# Substitutions in an antibody against a HicB antitoxin

The target is a bacterial HicB family antitoxin from a type II toxin-antitoxin system: MKESALYAKIVEWSEEDQCFVGSAPGLVYGGCHGLDEKEVFDKLCQIVDEIIQLYHQEGKSLPPPTAGRDLANSLQQIA

The starting binder is an antibody Fv: VH: QVQLQESGAGLVKPSETLSLTCGVAGGINRNYNWSWIRQPPGKGLEWIGEIIVFVFTFYNPSLKSRVTISVDTSKSQFSLKLSSVTAADTAVYYCARARFYDFRSSDFAYWGQGTLVTVSS VL: DIQMTQSPSILSASVGDRVTITCRASQSISNYLAWYQQKPGKAPTLVIYDAYRLQSGVPSRFSGTESGTEFTLTISSLQPDDFATYYCQQSYKRPSTFGQGTKLEIK

The two are predicted to dock like this:
Amino acid sequence: MKESALYAKIVEWSEEDQCFVGSAPGLVYGGCHGLDEKEVFDKLCQIVDEIIQLYHQEGKSLPPPTAGRDLANSLQQIA
Amino acid sequence: QVQLQESGAGLVKPSETLSLTCGVAGGINRNYNWSWIRQPPGKGLEWIGEIIVFVFTFYNPSLKSRVTISVDTSKSQFSLKLSSVTAADTAVYYCARARFYDFRSSDFAYWGQGTLVTVSS
Amino acid sequence: DIQMTQSPSILSASVGDRVTITCRASQSISNYLAWYQQKPGKAPTLVIYDAYRLQSGVPSRFSGTESGTEFTLTISSLQPDDFATYYCQQSYKRPSTFGQGTKLEIK
Repeated sequence: MKESALYAKIVEWSEEDQCFVGSAPGLVYGGCHGLDEKEVFDKLCQIVDEIIQLYHQEGKSLPPPTAGRDLANSLQQIA
Repeated sequence: QVQLQESGAGLVKPSETLSLTCGVAGGINRNYNWSWIRQPPGKGLEWIGEIIVFVFTFYNPSLKSRVTISVDTSKSQFSLKLSSVTAADTAVYYCARARFYDFRSSDFAYWGQGTLVTVSS
Repeated sequence: DIQMTQSPSILSASVGDRVTITCRASQSISNYLAWYQQKPGKAPTLVIYDAYRLQSGVPSRFSGTESGTEFTLTISSLQPDDFATYYCQQSYKRPSTFGQGTKLEIK
């Protein structure tokens, strides 16, 4: 499983910046931008991979996962 | 409005350390790339490095053994140190802020006015 | 490192002329391209970002285009305030790099 899949990815329109902004909550907020929503999502995927590689290169632990149904299932077992 | 201003000694002796501080009106936050760029007299621009506060610091490989960029958020300042300087390090030094936070390197929407640093005996 | 090659190095033109400055990247940089204007004794100022978007406060006579690895800055009708040195900059890959500059001079 690719580590980038552990992080939810969000592309949203920013009225302040007049462009789409890509974020991966917990990992990077506003780390890429552009006028084409799909291009911003592609950039975001690439940026998330790059950030994860930098964490490994520096010997730092990755931030907690934020992606979706597998995490939600795990959290339900704690309740 | 973001305003940046460089300060530090304008004359540095060869082999010593160049040290500059960029004061940032409006404060330093994690949402931008904070950069140093230099320009030798009559020549083009060279990116020195940048800091994304609480994330990572990046340096030009040509300078990485001699350069340190640091931040003091309580003083709204970020700094440049360049060790073992030679005449080739004589330049106008600019601090700058990116237009957006971008994990890749970024463009520079806001610049300080620049400060000339001369390396001479 | 990605090399940015500008042409021409010096461009002589008259007020009212249409001028074009070209910047070529040594590899694909997507739209991670900015243009700066610099007047003597002053810091550079951002003109174009994302290859073609105008920075706030920049006159609409300025425009940018891209085709593959070739990028252009065009001034549709040159004004006295536009005589300056222009630099392109890629921000696709570190270290960020600049073109060598184009000096736009009055003819």

The site includes a helical face, where hydrophobic Ile47, Ile51 and Leu54 lie among charged Lys43, Glu50 and Glu58. It also takes in a loop running into a strand, from Leu27 to His33, and an acidic loop bearing Glu16 and Asp17.

Binder residues are marked HC (heavy chain) or LC (light chain), and unmarked residues are the target's. Numbering is sequential along each chain. Each mutant is compared with the template, the best design so far. All structures and outcomes are computed rather than measured, so real binding may differ.

## 1. LC Y32E

What happens when LC Y32E puts an acid in CDR-L1?

Prediction: The mutant ranks about level with the template, which is retained. LC Tyr32 rests against Lys43, whereas glutamate forms a salt bridge with it, and the HC Val55 backbone gains a hydrogen bond to Lys60. Charge pairing here seems worth no more than ring packing.

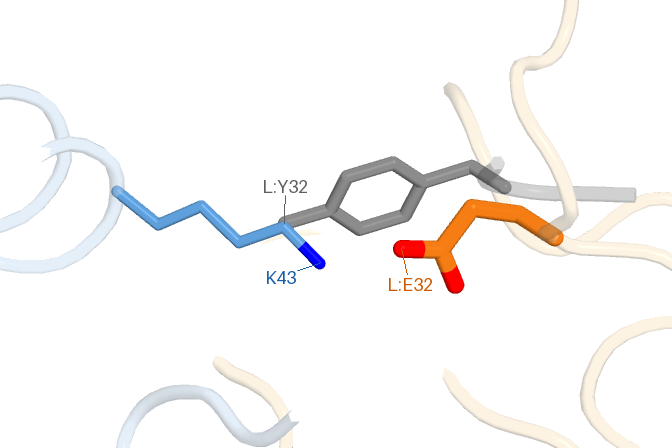
LC Y32E beside Lys43, with the old side chain gray, the new one orange and the target's residues blue. Dashes in these pictures mark polar contacts in a single prediction; a bond that most other predictions lack is treated as absent in the text.

## 2. HC F103Y

How does adding a hydroxyl in CDR-H3 through HC F103Y affect the design?

Prediction: Predicted affinity is essentially unchanged, and phenylalanine stays. Either residue lies against Ile47, Glu50, Ile51 and Leu54 and bonds backbone to backbone with Gly31. Hydrogen bonds appear from HC Asp102 to His33 and from LC Arg53 to the Asp17 backbone, without evident benefit.

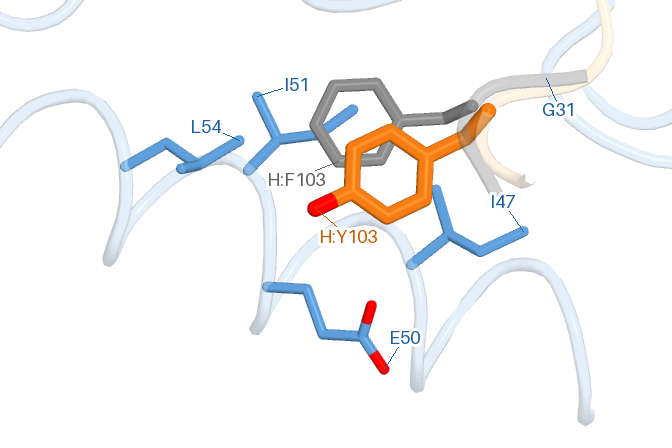
HC F103Y with Gly31, Ile47, Glu50, Ile51 and Leu54.

## 3. LC D50S

What follows from LC D50S, which removes a charge from CDR-L2?

Prediction: The mutant ranks lower and is set aside. LC Asp50 touches and hydrogen-bonds to His33, while serine makes no lasting target contact. LC Tyr32 also leaves Lys43. Serine is probably too short to replace the carboxylate as the histidine's partner.

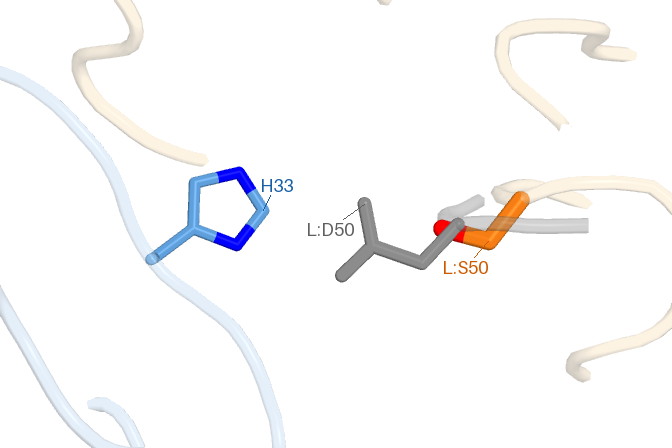
LC D50S beside His33.

## 4. HC F100I

How does a branched aliphatic side chain compare with a ring in the CDR-H3 substitution HC F100I?

Prediction: The predicted effect is neutral, so the template stands. HC Phe100 contacts Asp17, Cys19 and His33, and isoleucine keeps all but Cys19. HC Phe103 also loses its packing with Glu50, as does LC Asp50 with His33, suggesting these contacts contribute little.

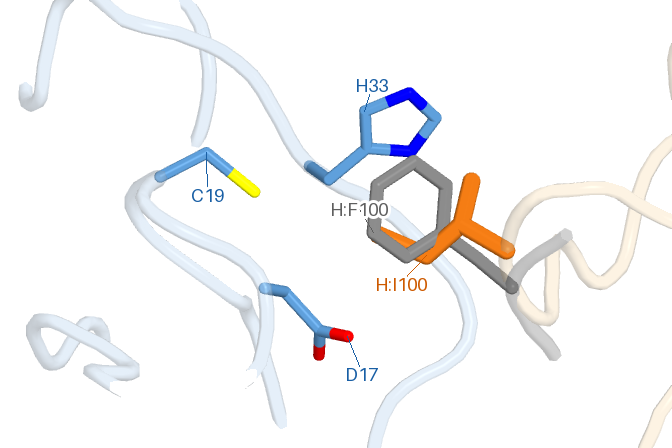
HC F100I with Asp17, Cys19 and His33.

## 5. HC F56M

Where does HC F56M, with a flexible side chain in CDR-H2, rank?

Prediction: It ranks alongside the template and is not adopted. HC Phe56 covers Leu54, Tyr55 and Glu58, whereas methionine only grazes Glu58. HC Phe58 also leaves Leu54, and HC Phe103 leaves Glu50. The contacts do not explain why these losses are tolerated.

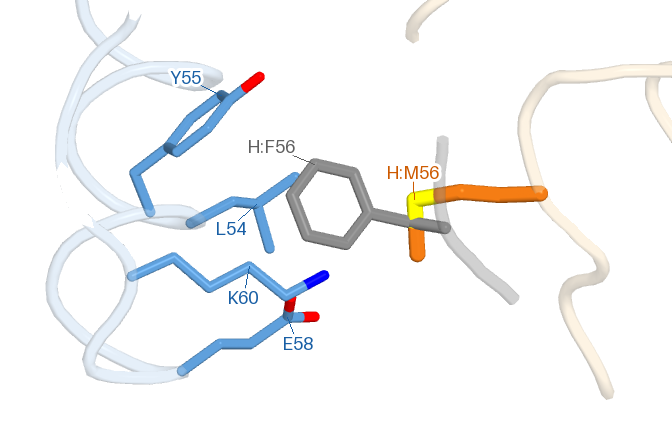
HC F56M with Leu54, Tyr55, Glu58 and Lys60.

## 6. HC V53Q

What does a longer, polar side chain do in the CDR-H2 substitution HC V53Q?

Prediction: Predicted affinity is higher, and this mutant becomes the template. HC Val53 has no stable contact, but glutamine hydrogen-bonds to the backbone of Leu27 and Tyr29 and leans against Tyr29. Its amide likely helps by reaching backbone groups that valine cannot satisfy.

Elsewhere, HC Arg30 meets Tyr29, HC Val55 meets Lys60 and HC Phe56 reaches Ile51, while HC Tyr101 releases Val28 and LC Tyr32 releases Lys43.

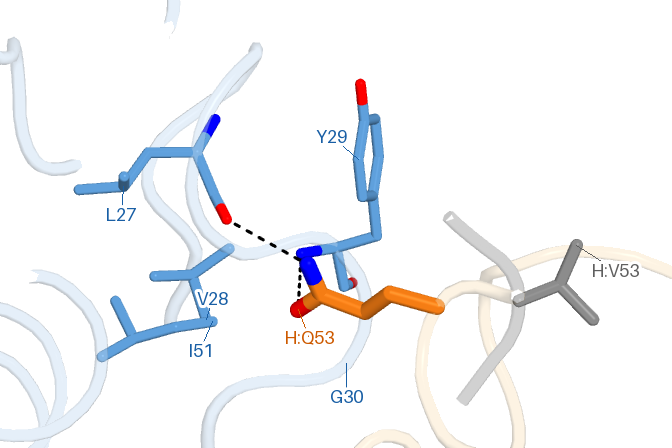
HC V53Q with Leu27, Val28, Tyr29, Gly30 and Ile51, the old binder overlaid on the new pose.

## 7. HC F56L

With HC Gln53 in place, what is the effect of HC F56L?

Prediction: The predicted effect is negative, so phenylalanine remains. Its ring spans Ile51, Leu54, Tyr55, Glu58 and Lys60, none of which leucine holds. HC Gln53 loses its bond to Leu27, and both it and HC Arg30 stop packing against Tyr29. Since methionine is tolerated in the starting design, the ring may matter most when supporting this newer arrangement.

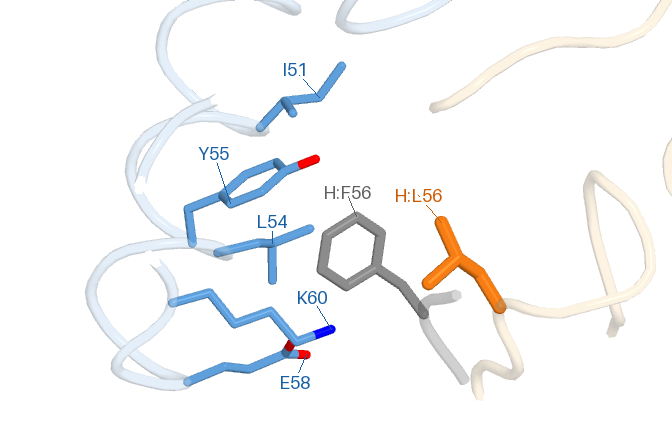
HC F56L with Ile51, Leu54, Tyr55, Glu58 and Lys60.

## 8. HC F56D

What if HC F56D places a charge at the same position?

Prediction: This mutant ranks lower than the template and is dropped. Aspartate keeps none of the ring's contacts, the binder shifts on the target, and HC Arg30 and HC Gln53 suffer the same losses as with leucine. A short acid probably suits neither the hydrophobic patch nor nearby Glu58.

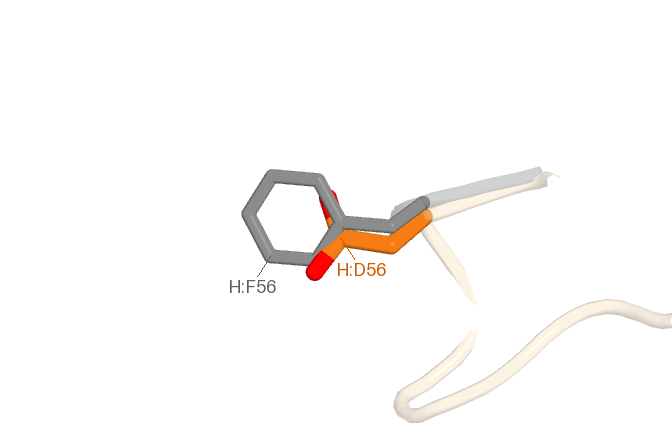
HC F56D, the old binder overlaid on the new pose, with no target residue near enough to draw.

## 9. HC D102Y

How does CDR-H3 respond when HC D102Y exchanges a small acid for an aromatic residue?

Prediction: Predicted affinity is lower, and aspartate is kept. HC Asp102 lightly brushes Gly30, Gly31, Cys32 and His33. Tyrosine settles against His33 alone, and HC Val55 loses Lys60. The ring may fit poorly beside the strand, or the carboxylate may be missed.

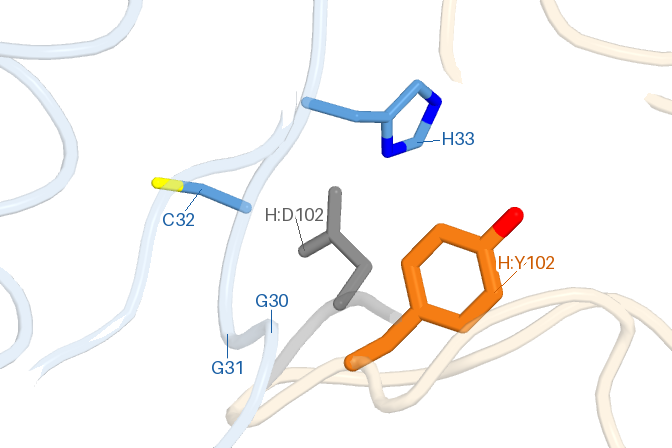
HC D102Y with Gly30, Gly31, Cys32 and His33.

## 10. HC F103Y

What does HC F103Y do in the template containing HC Gln53?

Prediction: The ranking hardly moves, and the template is unchanged. Tyrosine preserves the contacts with Ile47, Glu50 and Leu54 but gives up Ile51 and the backbone bond to Gly31. Either ring appears to cover the helix adequately.

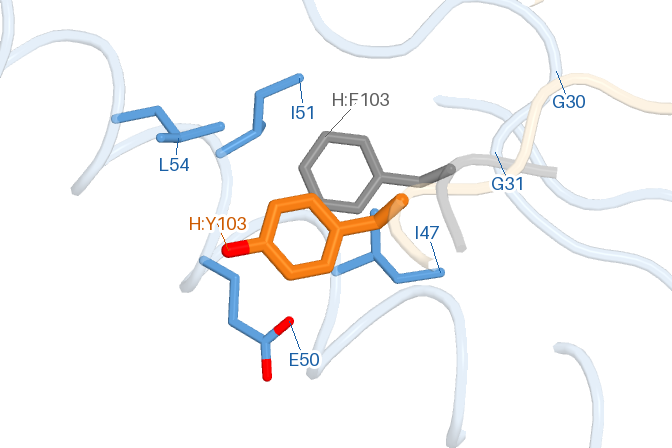
HC F103Y with Gly30, Gly31, Ile47, Glu50, Ile51 and Leu54.

## 11. HC R104Y

What results when HC R104Y replaces a positive charge in CDR-H3 with a phenol?

Prediction: The substitution has no clear predicted effect and is not carried forward. HC Arg104 forms a salt bridge with Glu50. Tyrosine instead hydrogen-bonds to Gln46 and Glu50 and lies against Ile47 and Glu50, while LC Tyr32 regains Lys43. These gains plausibly offset the lost charge pair.

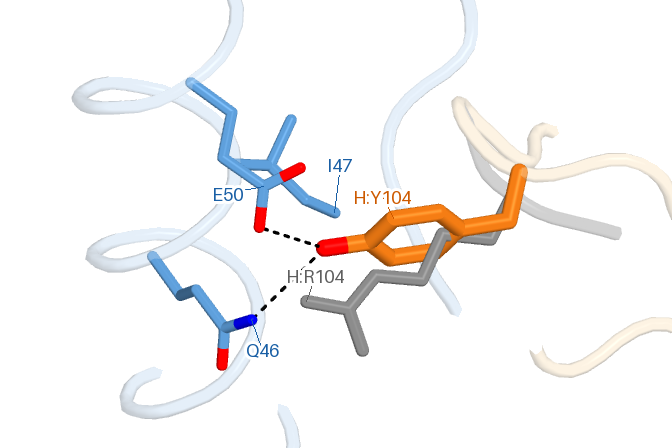
HC R104Y with Gln46, Ile47 and Glu50.

## 12. HC Y101R

How does the opposite exchange, HC Y101R, fare in the same loop?

Prediction: The mutant ranks higher and takes over as the template. HC Tyr101 contacts only Gly30, while arginine also reaches Val21. HC Tyr32 gains a hydrogen bond to Asp17 and HC Arg104 meets Ile47, although LC Asp50 loses its packing with His33. A positive charge may suit nearby Glu12 and Asp17, even without a modelled salt bridge.

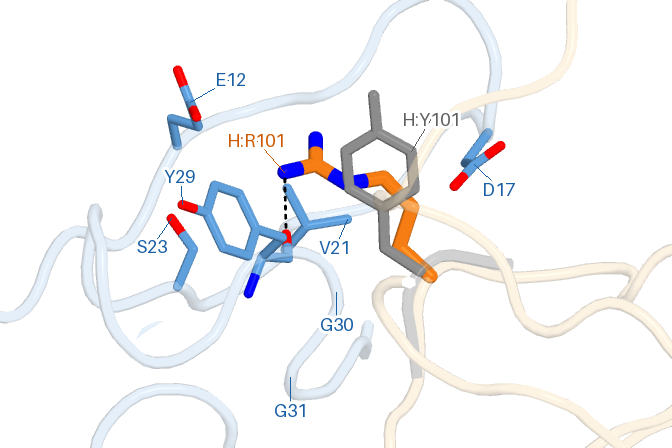
HC Y101R with Glu12, Asp17, Val21, Tyr29 and Gly30.

## 13. HC Y32N

What is the effect of shortening a CDR-H1 side chain through HC Y32N?

Prediction: Predicted affinity stays about the same, and tyrosine remains. Asparagine loses the hydrogen bond to Asp17 and finds no steady partner. HC Arg101 trades its packing with Val21 and Gly30 for a backbone bond to Gly31, and HC Asp102 loses its backbone bond to Gly30. Added packing of HC Phe103 against Glu50 and LC Asp50 against His33 may compensate.

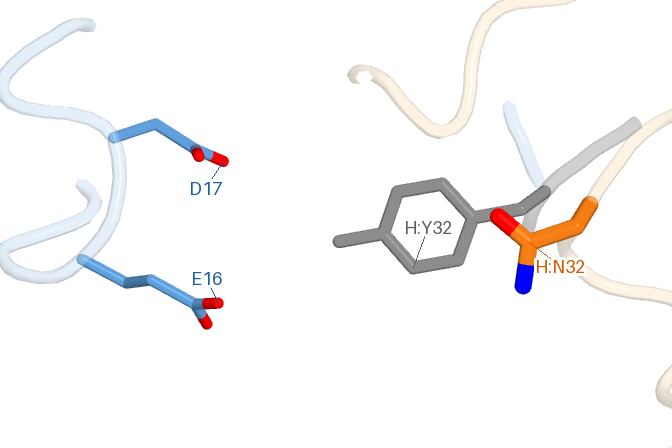
HC Y32N beside Glu16 and Asp17.

## 14. HC R101K

How do the basic side chains compare in HC R101K?

Prediction: They rank about equally, so the template keeps arginine. Lysine maintains the contacts with Val21 and Gly30 and adds a backbone hydrogen bond to Asp17. This fits a preference for a long, positive side chain, with no special need for arginine's guanidinium.

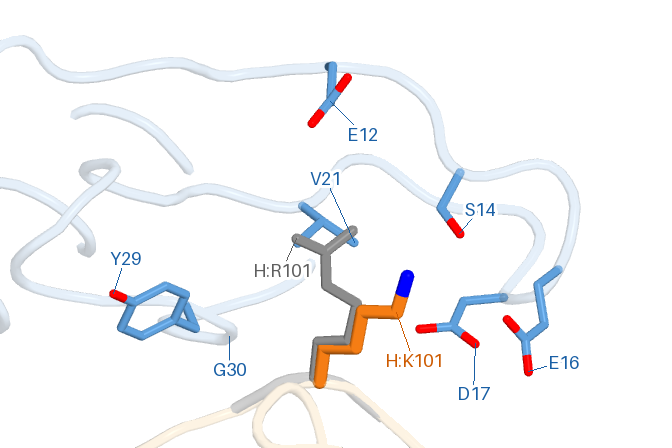
HC R101K with Glu12, Glu16, Asp17, Val21 and Gly30.

## 15. HC S105N

What changes when HC S105N swaps a hydroxyl for an amide in CDR-H3?

Prediction: The predicted effect is negligible, and serine stays. Neither residue consistently touches the target, which probably explains the indifference.

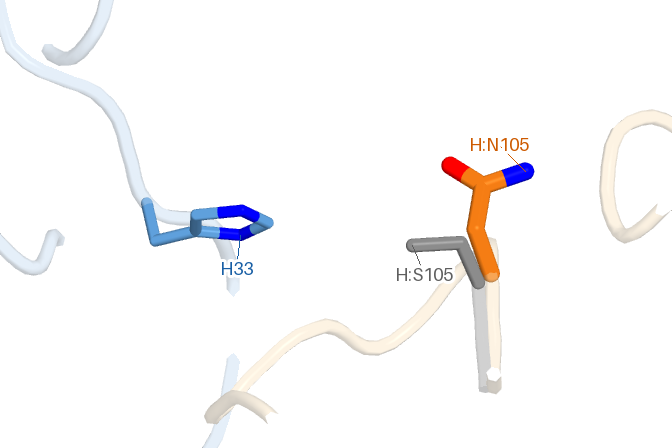
HC S105N near His33.

## 16. HC D102S

How does a small, neutral side chain perform in the CDR-H3 substitution HC D102S?

Prediction: Predicted affinity is far lower, and the template is retained. HC Asp102 now nestles against Cys32 and His33, hydrogen-bonds to His33 and pairs its backbone with Gly30. Serine keeps only the backbone bond. Neighbouring HC Phe103 gains Glu50 but loses its backbone bond to Gly30 and its packing with Gly31. Since bulky tyrosine also ranks lower, the carboxylate itself likely matters, perhaps by holding the loop against the strand.

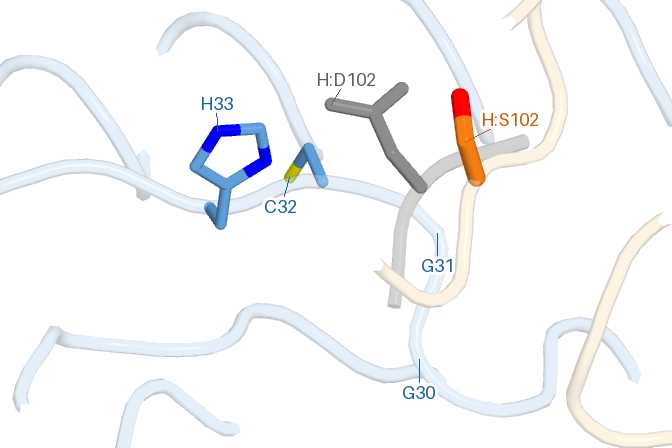
HC D102S with Gly30, Gly31, Cys32 and His33.

## 17. HC F100H

What does HC F100H do by bringing a smaller, polar ring into CDR-H3?

Prediction: The predicted effect is positive, making this mutant the template. HC Phe100 touches Asp17, Cys19 and His33, while histidine keeps only His33. HC Arg99 gains a hydrogen bond to the Asp17 backbone and LC Asp50 recovers its packing with His33, though HC Phe58 leaves Leu54. As isoleucine brings no gain in the starting design, polarity may be what helps, but histidine's own contacts do not establish this.

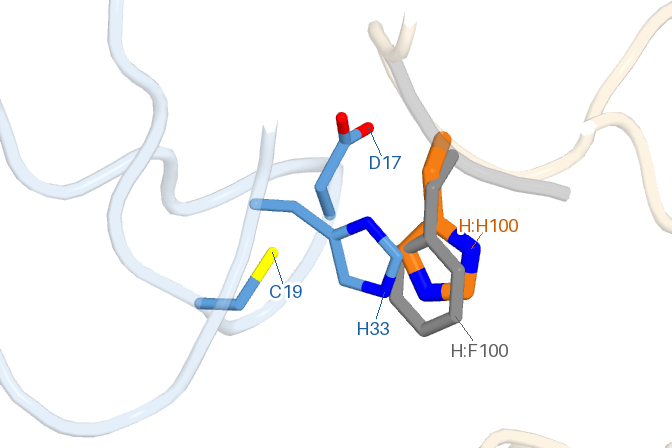
HC F100H with Asp17, Cys19 and His33.

## What the target wants from a binder

The best design combines HC V53Q, HC Y101R and HC F100H. It ranks far higher than the start, and its interface is predicted with confidence.

Its sequence is: VH: QVQLQESGAGLVKPSETLSLTCGVAGGINRNYNWSWIRQPPGKGLEWIGEIIQFVFTFYNPSLKSRVTISVDTSKSQFSLKLSSVTAADTAVYYCARARHRDFRSSDFAYWGQGTLVTVSS VL: DIQMTQSPSILSASVGDRVTITCRASQSISNYLAWYQQKPGKAPTLVIYDAYRLQSGVPSRFSGTESGTEFTLTISSLQPDDFATYYCQQSYKRPSTFGQGTKLEIK

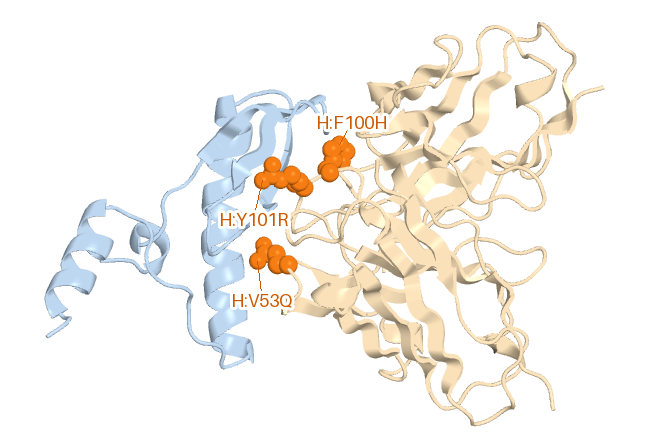
The whole final complex, with the target pale blue, the binder pale orange and side chains that differ from the start as orange spheres.

The predictions favor a CDR-H3 that lies along Gly30 to His33, with aspartates at HC 102 and LC 50 hydrogen-bonding to His33. Near the acidic loop, they prefer histidine at HC 100 and a long, basic side chain, arginine or lysine, at HC 101. Glutamine is favored at HC 53, where it reaches the backbone of Leu27 and Tyr29.

Aromatic rings cover the hydrophobic face of the helix: phenylalanine at HC 56, and phenylalanine or tyrosine at HC 103. Either arginine or tyrosine at HC 104 can engage Glu50, while LC 32, HC 32 and HC 105 tolerate the substitutions tried.

The predictions argue most strongly against serine at HC 102. They also disfavor tyrosine there, serine at LC 50, and leucine or aspartate at HC 56 with HC Gln53 in place.